Side-chain swaps in an antibody Fv directed at an actinomycete helix-turn-helix protein

Target sequence: MTWKKLDQIRRENPVTDEEEYGQAYAEASLAFELARLVYGLRTQAGLTQTELARRMGTTQSSVARWESGGSLPTIDLLDRLGRAVDVRLELVASHHDPTSSKDSPSCAVAFGAR

Starting Fv, with heavy and light chains each numbered sequentially: VH: EVQLVESGGGLVQPGGSLRLSCAASEFTFDKYGMSWVRQAPGKGLEWVSVIDDEGVPEYADSVKGRFTISRDNSKNTLYLQMNSLRAEDTGVYYCARDKDGALDYWGQGTLVTVSS VL: DIQMTQSPSSLSASVGDRVTITCQASQDVYNELNWYQQKPGKAPKLLIFDTSNLQTGVPSRFSASGSGTDFTFTISSLQPEDIATYYCHQPFQYPLTFGQGTRLEIK

This is the structural model for those sequences.
């Protein structure tokens, strides 16, 4: 199974229906972005919410809330997620350049699976 | 309005069995998890078991191996089969609907008494 | 297992008083903490979910806050109908656990 960076997951799982008012909500809502990440990693691993919850030491209801955007998972919980699905995660800080469509990375922190 | 009605409680001797039922109405039963919570006379609340919307159960350690939670979505009914009952199982048994970890609707409870 | 410890176990207060109940988890439960009210002879009722969100129909005198292991529940101005036992509950990790309860009485 090949795992993907957040940018690839976002490109491969776009907000497909645009039916929501919702470009501002989708862009403004970190919880929805992380919901799509959790859903994508779980489903690519072939796990139910209950199976993922068991691996993470949490409950199915907690996983369901993250995947619905009803709660924002902490970095600690994202770390558990990465270990549970055997995925390396990175936080990348880059200089913002408002004149470019590309960011220039300046540092990264790895977590989840190693 | 969501309604949950428990039944099947009663007096039973230690080592006996009971089956509790919880009839659910006024919501889409198969879209929610369901829980059993009990309360010994004069005591606090104790979680007993949960079953998620896909039928996967979890149990408190004190009942694991003796109690079985199940659901019949065609009848909108939750069940708790209680075997090998002990005096410490005495209490009021509530069923509750699980909305993302919050037990947002509760039945009135059914009393289970385990006594010689 | 995650132990939930409420303080105090009981208290008496006068109508109009500010009442505060605390709940401490033995392990991090993040924001996964709910509060229930149980009046004598009745089933419990959900008041607050996810640490601080009021359930529909719950009066605004009820509030709660906290995170991680330390949580607080407050009644800003006690009313006679608030006589009840209050429970915190964590749905984060099995086995799901309640606090031992806080019995609230009116002086």
């Amino acid at each position: 199974m090949t795992w993907k960076k957040l940018d690839q997951i976002r490109r491969e799982n776009p907000v497909t229906d645009e039916e929501e008012y919702g470009q501002a909500y989708a862009e403004a809502s970190l919880a929805f972005e992380l919901a799509r990440l959790v859903y994508g990693l779980r489903t690519q691993a072939g796990l139910t919410q209950t199976e993922l919850a068991r691996r993470m030491g949490t409950t199915q209801s907690s996983v369901a809330r993250w995947e619905s955007g009803g709660s924002l998972p902490t970095i600690d919980l994202l770390d558990r997620l990465g270990r549970a699905v055997d995925v390396r995660l990175e936080l990348v800080a880059s200089h913002h350049d408002p004149t470019s469509s590309k960011d220039s990375p300046s540092c990264a922190v790895a977590f989840g699976a190693r | 309005e969501v309604q949950l009605v428990e039944s099947g409680g009663g007096l039973v001797q230690p080592g006996g069995s009971l089956r509790l039922s919880c009839a659910a109405s006024e919501f889409t039963f198969d879209k929610y998890g369901m829980s059993w919570v009990r309360q010994a006379p004069g005591k606090g609340l104790e979680w007993v078991s949960v079953i998620d919307d896909e039928g996967v159960p979890e149990y408190a350690d004190s009942v694991k191996g003796r109690f079985t939670i199940s659901r019949d979505n065609s009848k909108n009914t939750l069940y708790l089969q209680m075997n090998s009952l002990r005096a410490e199982d005495t209490g009021v048994y509530y069923c509750a609907r699980d909305k993302d970890g919050a037990l947002d609707y509760w039945g009135q409870g059914t009393l289970v008494t385990v006594s010689s | 297992d995650i132990q939930m410890t409420q303080s105090p176990s009981s208290l008496s207060a006068s109508v109009g008083d500010r009442v505060t109940i605390t709940c401490q988890a033995s392990q991090d439960v993040y924001n996964e903490l709910n509060w229930y009210q149980q009046k004598p002879g009745k089933a419990p009722k959900l008041l607050i979910f996810d640490t601080s969100n009021l359930q529909t129909g719950v009066p605004s005198r009820f509030s709660a806050s906290g995170s991680g292991t330390d949580f607080t529940f407050t009644i800003s101005s006690l009313q006679p109908e608030d006589i009840a036992t209050y429970y915190c509950h964590q749905p984060f990790q099995y086995p799901l656990t309640f606090g031992q309860g806080t019995r609230l009485e009116i002086k």

The site spanned several helices and adjoining loops of the target. Initially, the heavy chain met target Thr50 and Arg65, while the light chain touched Gly57 to Thr59, Ser62, Arg65, Thr74, Asp76 and Leu77. All structures and binding effects were computed, not measured, and may be mistaken.

With tyrosine in place of light Phe92, in CDR-L3, the target was predicted to be held far more weakly. The phenylalanine had packed against target Thr58 and Leu77 while its backbone hydrogen-bonded to Thr58 and Thr59. The variant could not be placed reliably, suggesting little room for an added hydroxyl.

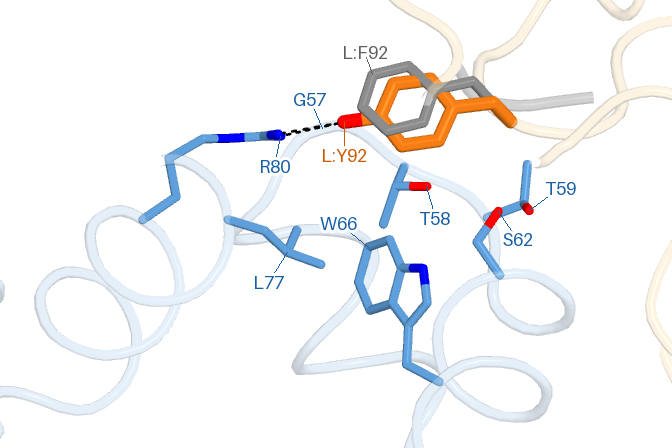
Tyrosine in place of light Phe92 near target Thr58, Thr59 and Leu77, with the old side chain gray, the new one orange and target residues blue. Throughout, dashed lines are the polar contacts of just the one model drawn; the description keeps to bonds found in a majority of the models.

Leucine was put in place of heavy Asp100, in CDR-H3, and predicted binding improved. The backbone hydrogen bond to target Arg65 persisted, and packing moved from Arg65 to Ala64. Aspartate had formed no salt bridge, so a nonpolar side chain probably suited this surface better. The variant became the parent sequence.

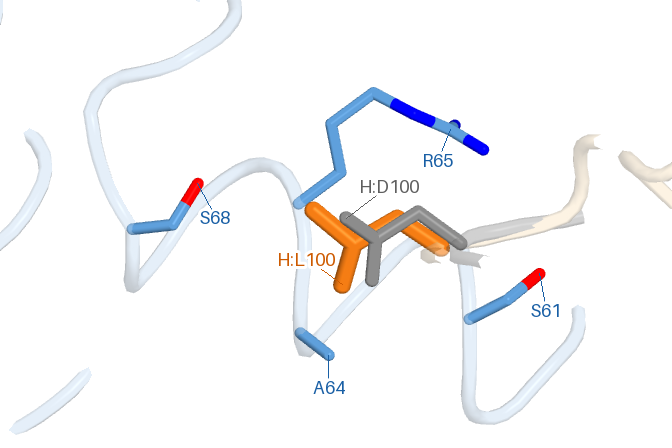
Leucine in place of heavy Asp100, beside target Ala64 and Arg65.

Following swaps to aspartate in place of heavy Gly101, isoleucine in place of light Glu32 and lysine in place of light Asp50, modelled binding was far weaker. Both light-chain salt bridges to target Arg65 disappeared, and the Fv took a different pose, with the lysine bonded to the backbone of target Gly57. Charge reversal beside an arginine was a plausible cause, though no swap was isolated.

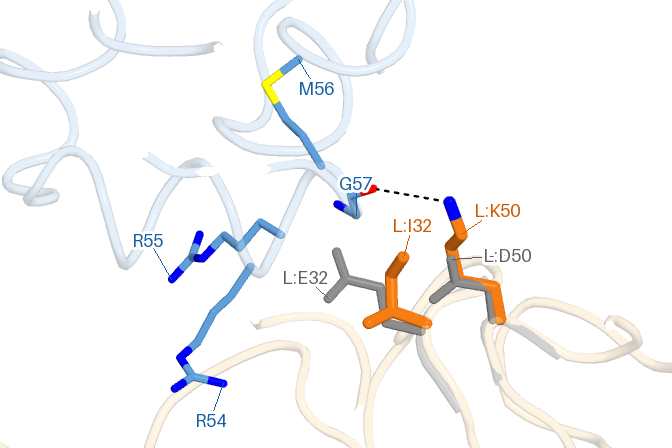
Isoleucine and lysine in place of light Glu32 and Asp50 near target Arg54 to Gly57, with the parent overlaid on the variant's pose.

Relative to the parent sequence, proline in place of heavy Gly101 greatly weakened the predicted association. Glycine had only grazed target Ser61 and Arg65, yet the variant had no dependable pose. Proline's rigid backbone may have distorted CDR-H3.

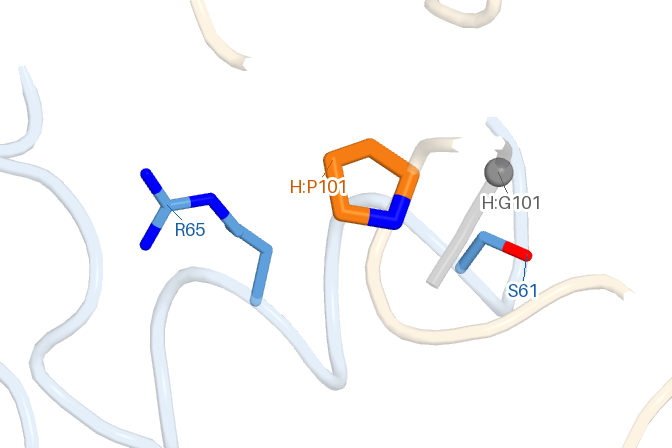
Proline in place of heavy Gly101, near target Ser61 and Arg65.

With isoleucine in place of heavy Leu100, the modelled hold on the target was weaker. Isoleucine packed against target Ser61, Ala64 and Arg65 but lacked the backbone hydrogen bond to Arg65. Branching close to the backbone may have fitted this loop less well.

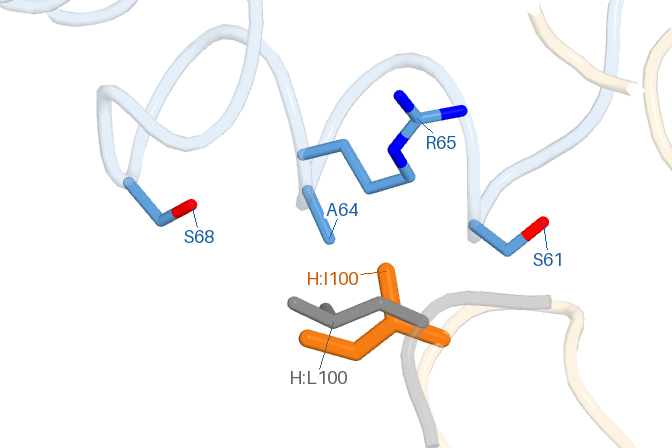
Isoleucine in place of heavy Leu100, beside target Ser61, Ala64 and Arg65.

Threonine was put in place of heavy Asp52, in CDR-H2, and predicted binding improved. A hydrogen bond to target Thr50 gave way to packing against Gln60. Heavy Asp53 now bonded to Gln60, and heavy Glu54 to the backbone of Gln49 and Thr50. Removing a charge from this acidic loop may have let it settle closer. This swap was carried forward.

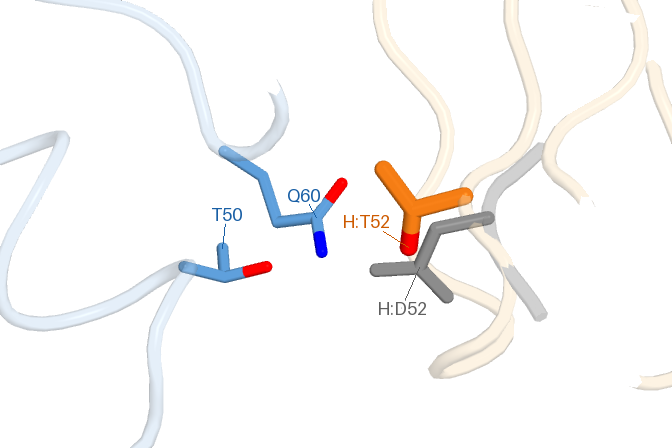
Threonine in place of heavy Asp52, beside target Thr50 and Gln60.

Following a swap to serine in place of heavy Glu54, predicted binding was about as strong as before. The hydrogen bonds to target Gln49 and Thr50 vanished, as did that from heavy Asp53 to Gln60, while light Gln93 bonded to the backbone of Gly57. The lost bonds may have been worth little more than bonds to water. The parent sequence was retained.

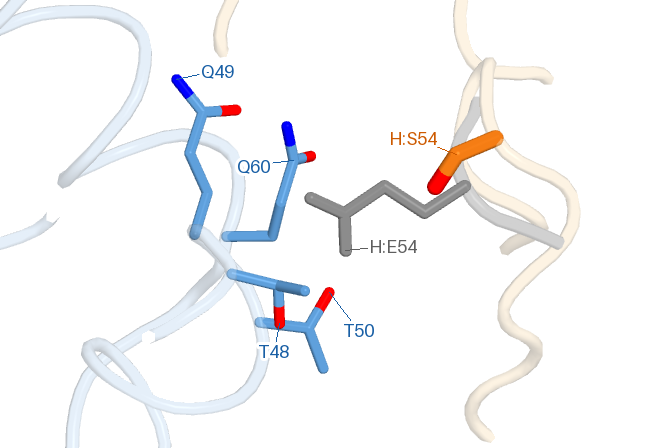
Serine in place of heavy Glu54, near target Gln49, Thr50 and Gln60.

Relative to the parent sequence, threonine in place of light Tyr94 sharply weakened the computed association. The ring had rested on target Thr59, which threonine scarcely reached. Heavy Asp53 and Glu54 also lost hydrogen bonds to the target, so the ring may have steadied the wider interface.

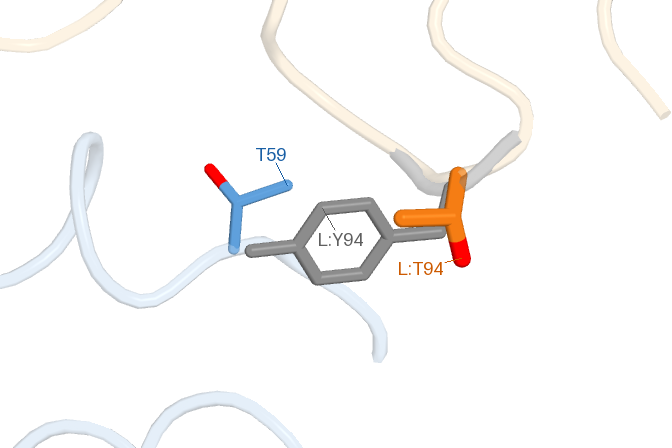
Threonine in place of light Tyr94 near target Thr59, with the parent overlaid on the variant's pose.

With serine in place of light Asp50, in CDR-L2, the target was predicted to be held about equally tightly. A hydrogen bond replaced the salt bridge to target Arg65 and apparently sufficed, although light Glu32 lost its bond to Ser62 and its packing. The swap was not kept.

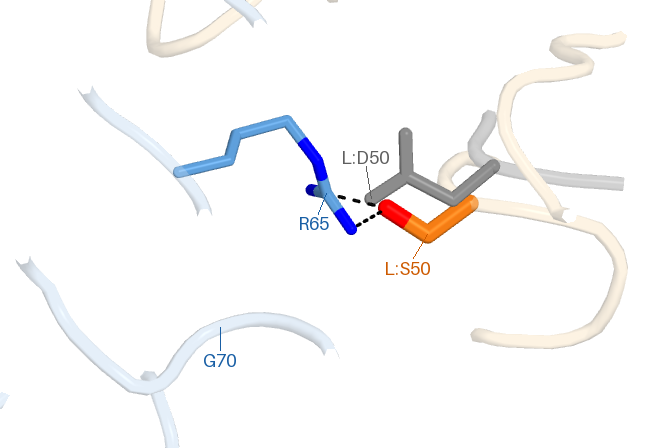
Serine in place of light Asp50, beside target Arg65.

Isoleucine was put in place of heavy Gly101, and phenylalanine in place of both light Tyr30 and light Tyr94; predicted binding declined steeply. No reliable pose emerged. Tyr30 lost the hydroxyl suited to bonding target Asp76, Tyr94 lost its hydroxyl beside Thr59, and isoleucine may have crowded CDR-H3, but these effects could not be separated.

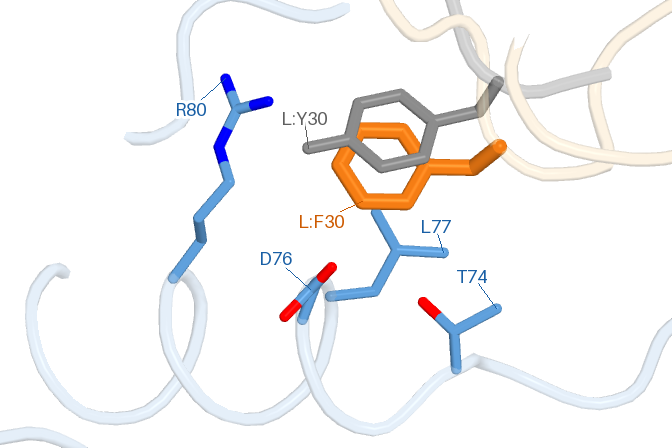
Phenylalanine in place of light Tyr30, near target Thr74, Asp76 and Leu77.

Following swaps to aspartate in place of heavy Lys99, threonine in place of light Glu32 and valine in place of light Leu96, the Fv was predicted to bind more strongly. Threonine gave up the salt bridge to target Arg65 and the contacts with Ser62, but hydrogen-bonded to Arg65 and packed against it. The aspartate only brushed target Lys5, and valine made no lasting contact. Light Phe92 gained packing against target Trp66, and light Tyr94 bonded to the backbone of Gln60, suggesting a better-seated CDR-L3. No swap could be credited alone, and all three entered the parent sequence.

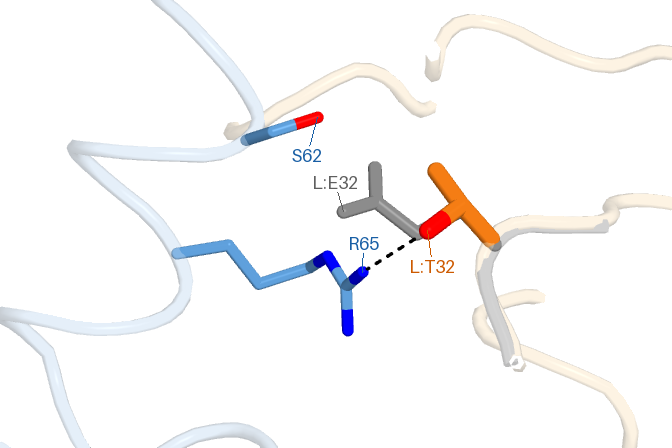
Threonine in place of light Glu32 near target Ser62 and Arg65, with the parent overlaid on the variant's pose.

Relative to this parent sequence, threonine in place of heavy Glu54 left the predicted association essentially unaltered. As with serine, the bonds to target Gln49, Thr50 and Gln60 were lost from this loop, while heavy Glu58 gained a possibly compensating salt bridge to target Arg54. Glutamate was retained.

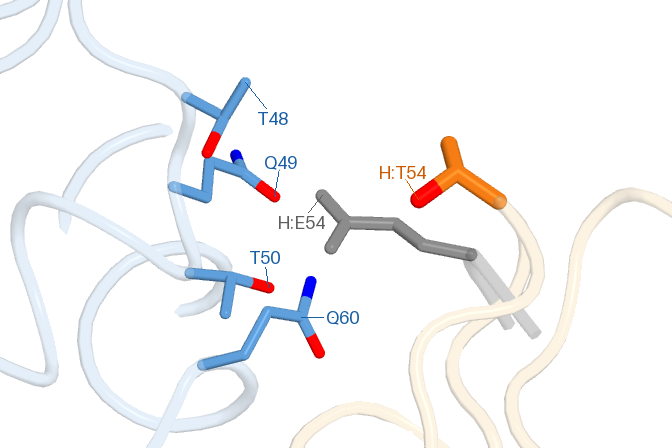
Threonine in place of heavy Glu54, near target Gln49, Thr50 and Gln60.

With tyrosine in place of heavy Leu100, the modelled hold was about equally tight. The ring kept the packing against target Ala64 and Arg65, reached Trp3, Arg11 and Ser68, and bonded to Asp7. Heavy CDR-H1 also gained contacts, while light Tyr94 lost its bond to target Gln60. The contacts did not explain why the larger footprint brought no benefit, and leucine stayed.

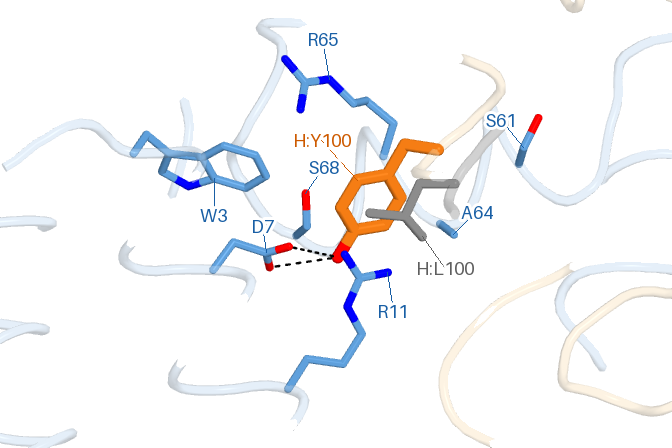
Tyrosine in place of heavy Leu100, among target Trp3, Asp7, Arg11, Ala64 and Arg65.

Threonine was put in place of heavy Asp53, with no appreciable change in predicted binding. Both residues hydrogen-bonded to target Gln60, whose neutral amide presumably needed no charged partner. The swap was not adopted.

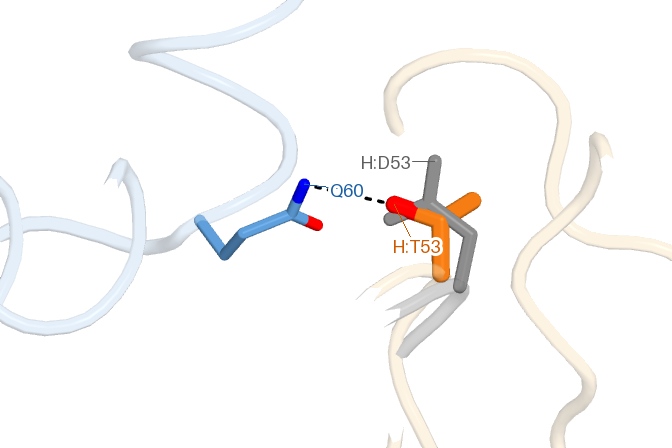
Threonine in place of heavy Asp53, beside target Gln60.

Following a swap to serine in place of light Thr32, computed binding was much as before. Serine kept the hydrogen bond to target Arg65 but not the packing, implying that threonine's methyl group added little. The parent sequence stood.

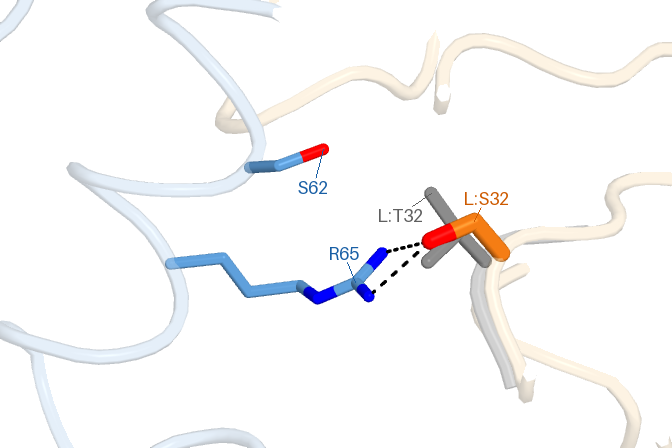
Serine in place of light Thr32, beside target Ser62 and Arg65.

Relative to the parent sequence, valine in place of heavy Thr52, proline in place of heavy Glu54 and isoleucine in place of light Tyr94 greatly weakened the predicted association. Valine still packed against target Gln60 and isoleucine against Thr59, but the pose shifted, hydrogen bonds to Gln49, Thr50 and Gln60 disappeared, and heavy Val56 left Thr50. Losing the tyrosine was a likely contributor, given the earlier threonine variant there, though proline may also have strained CDR-H2.

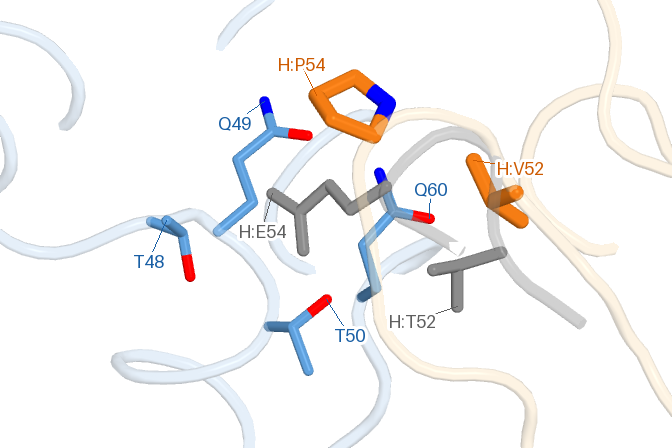
Valine and proline in place of heavy Thr52 and Glu54, near target Gln49, Thr50 and Gln60.

The best design carried heavy Thr52, Asp99 and Leu100 with light Thr32 and Val96. It was predicted to bind far better than the starting Fv, through a confidently modelled interface.

Final sequence: VH: EVQLVESGGGLVQPGGSLRLSCAASEFTFDKYGMSWVRQAPGKGLEWVSVITDEGVPEYADSVKGRFTISRDNSKNTLYLQMNSLRAEDTGVYYCARDDLGALDYWGQGTLVTVSS VL: DIQMTQSPSSLSASVGDRVTITCQASQDVYNTLNWYQQKPGKAPKLLIFDTSNLQTGVPSRFSASGSGTDFTFTISSLQPEDIATYYCHQPFQYPVTFGQGTRLEIK

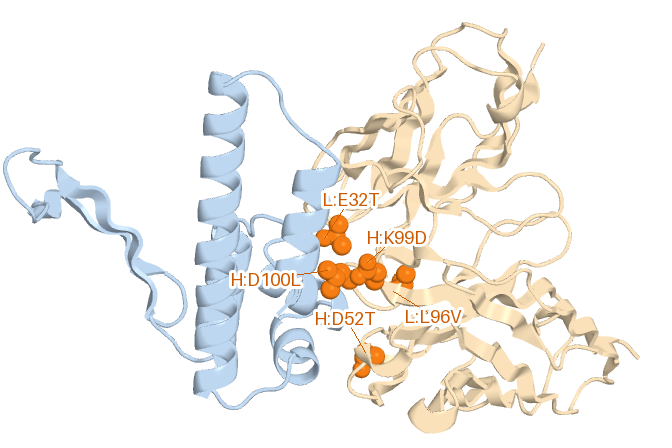
The final complex, with the target pale blue, the binder pale orange and side chains that differ from the start as orange spheres.

Overall, the predictions favored an interface built on light CDR-L3, with phenylalanine at 92 against target Thr58, Trp66 and Leu77, backbone bonds to Thr58 and Thr59, and tyrosine at 94 over Thr59. Light Tyr30 covered target Asp76 and Leu77, though it was never varied alone. Around target Arg65, a small hydroxyl side chain served at light 32, and either aspartate or serine at light 50. In the heavy chain, the predictions favored leucine or tyrosine at 100 against target Ala64 and Arg65, and threonine at 52 against Gln60, while 53 and 54 tolerated small polar replacements. They argued against tyrosine at light 92, losing the ring at light 94, aspartate or isoleucine at heavy 100, and replacing heavy Gly101, although only proline was tested there alone.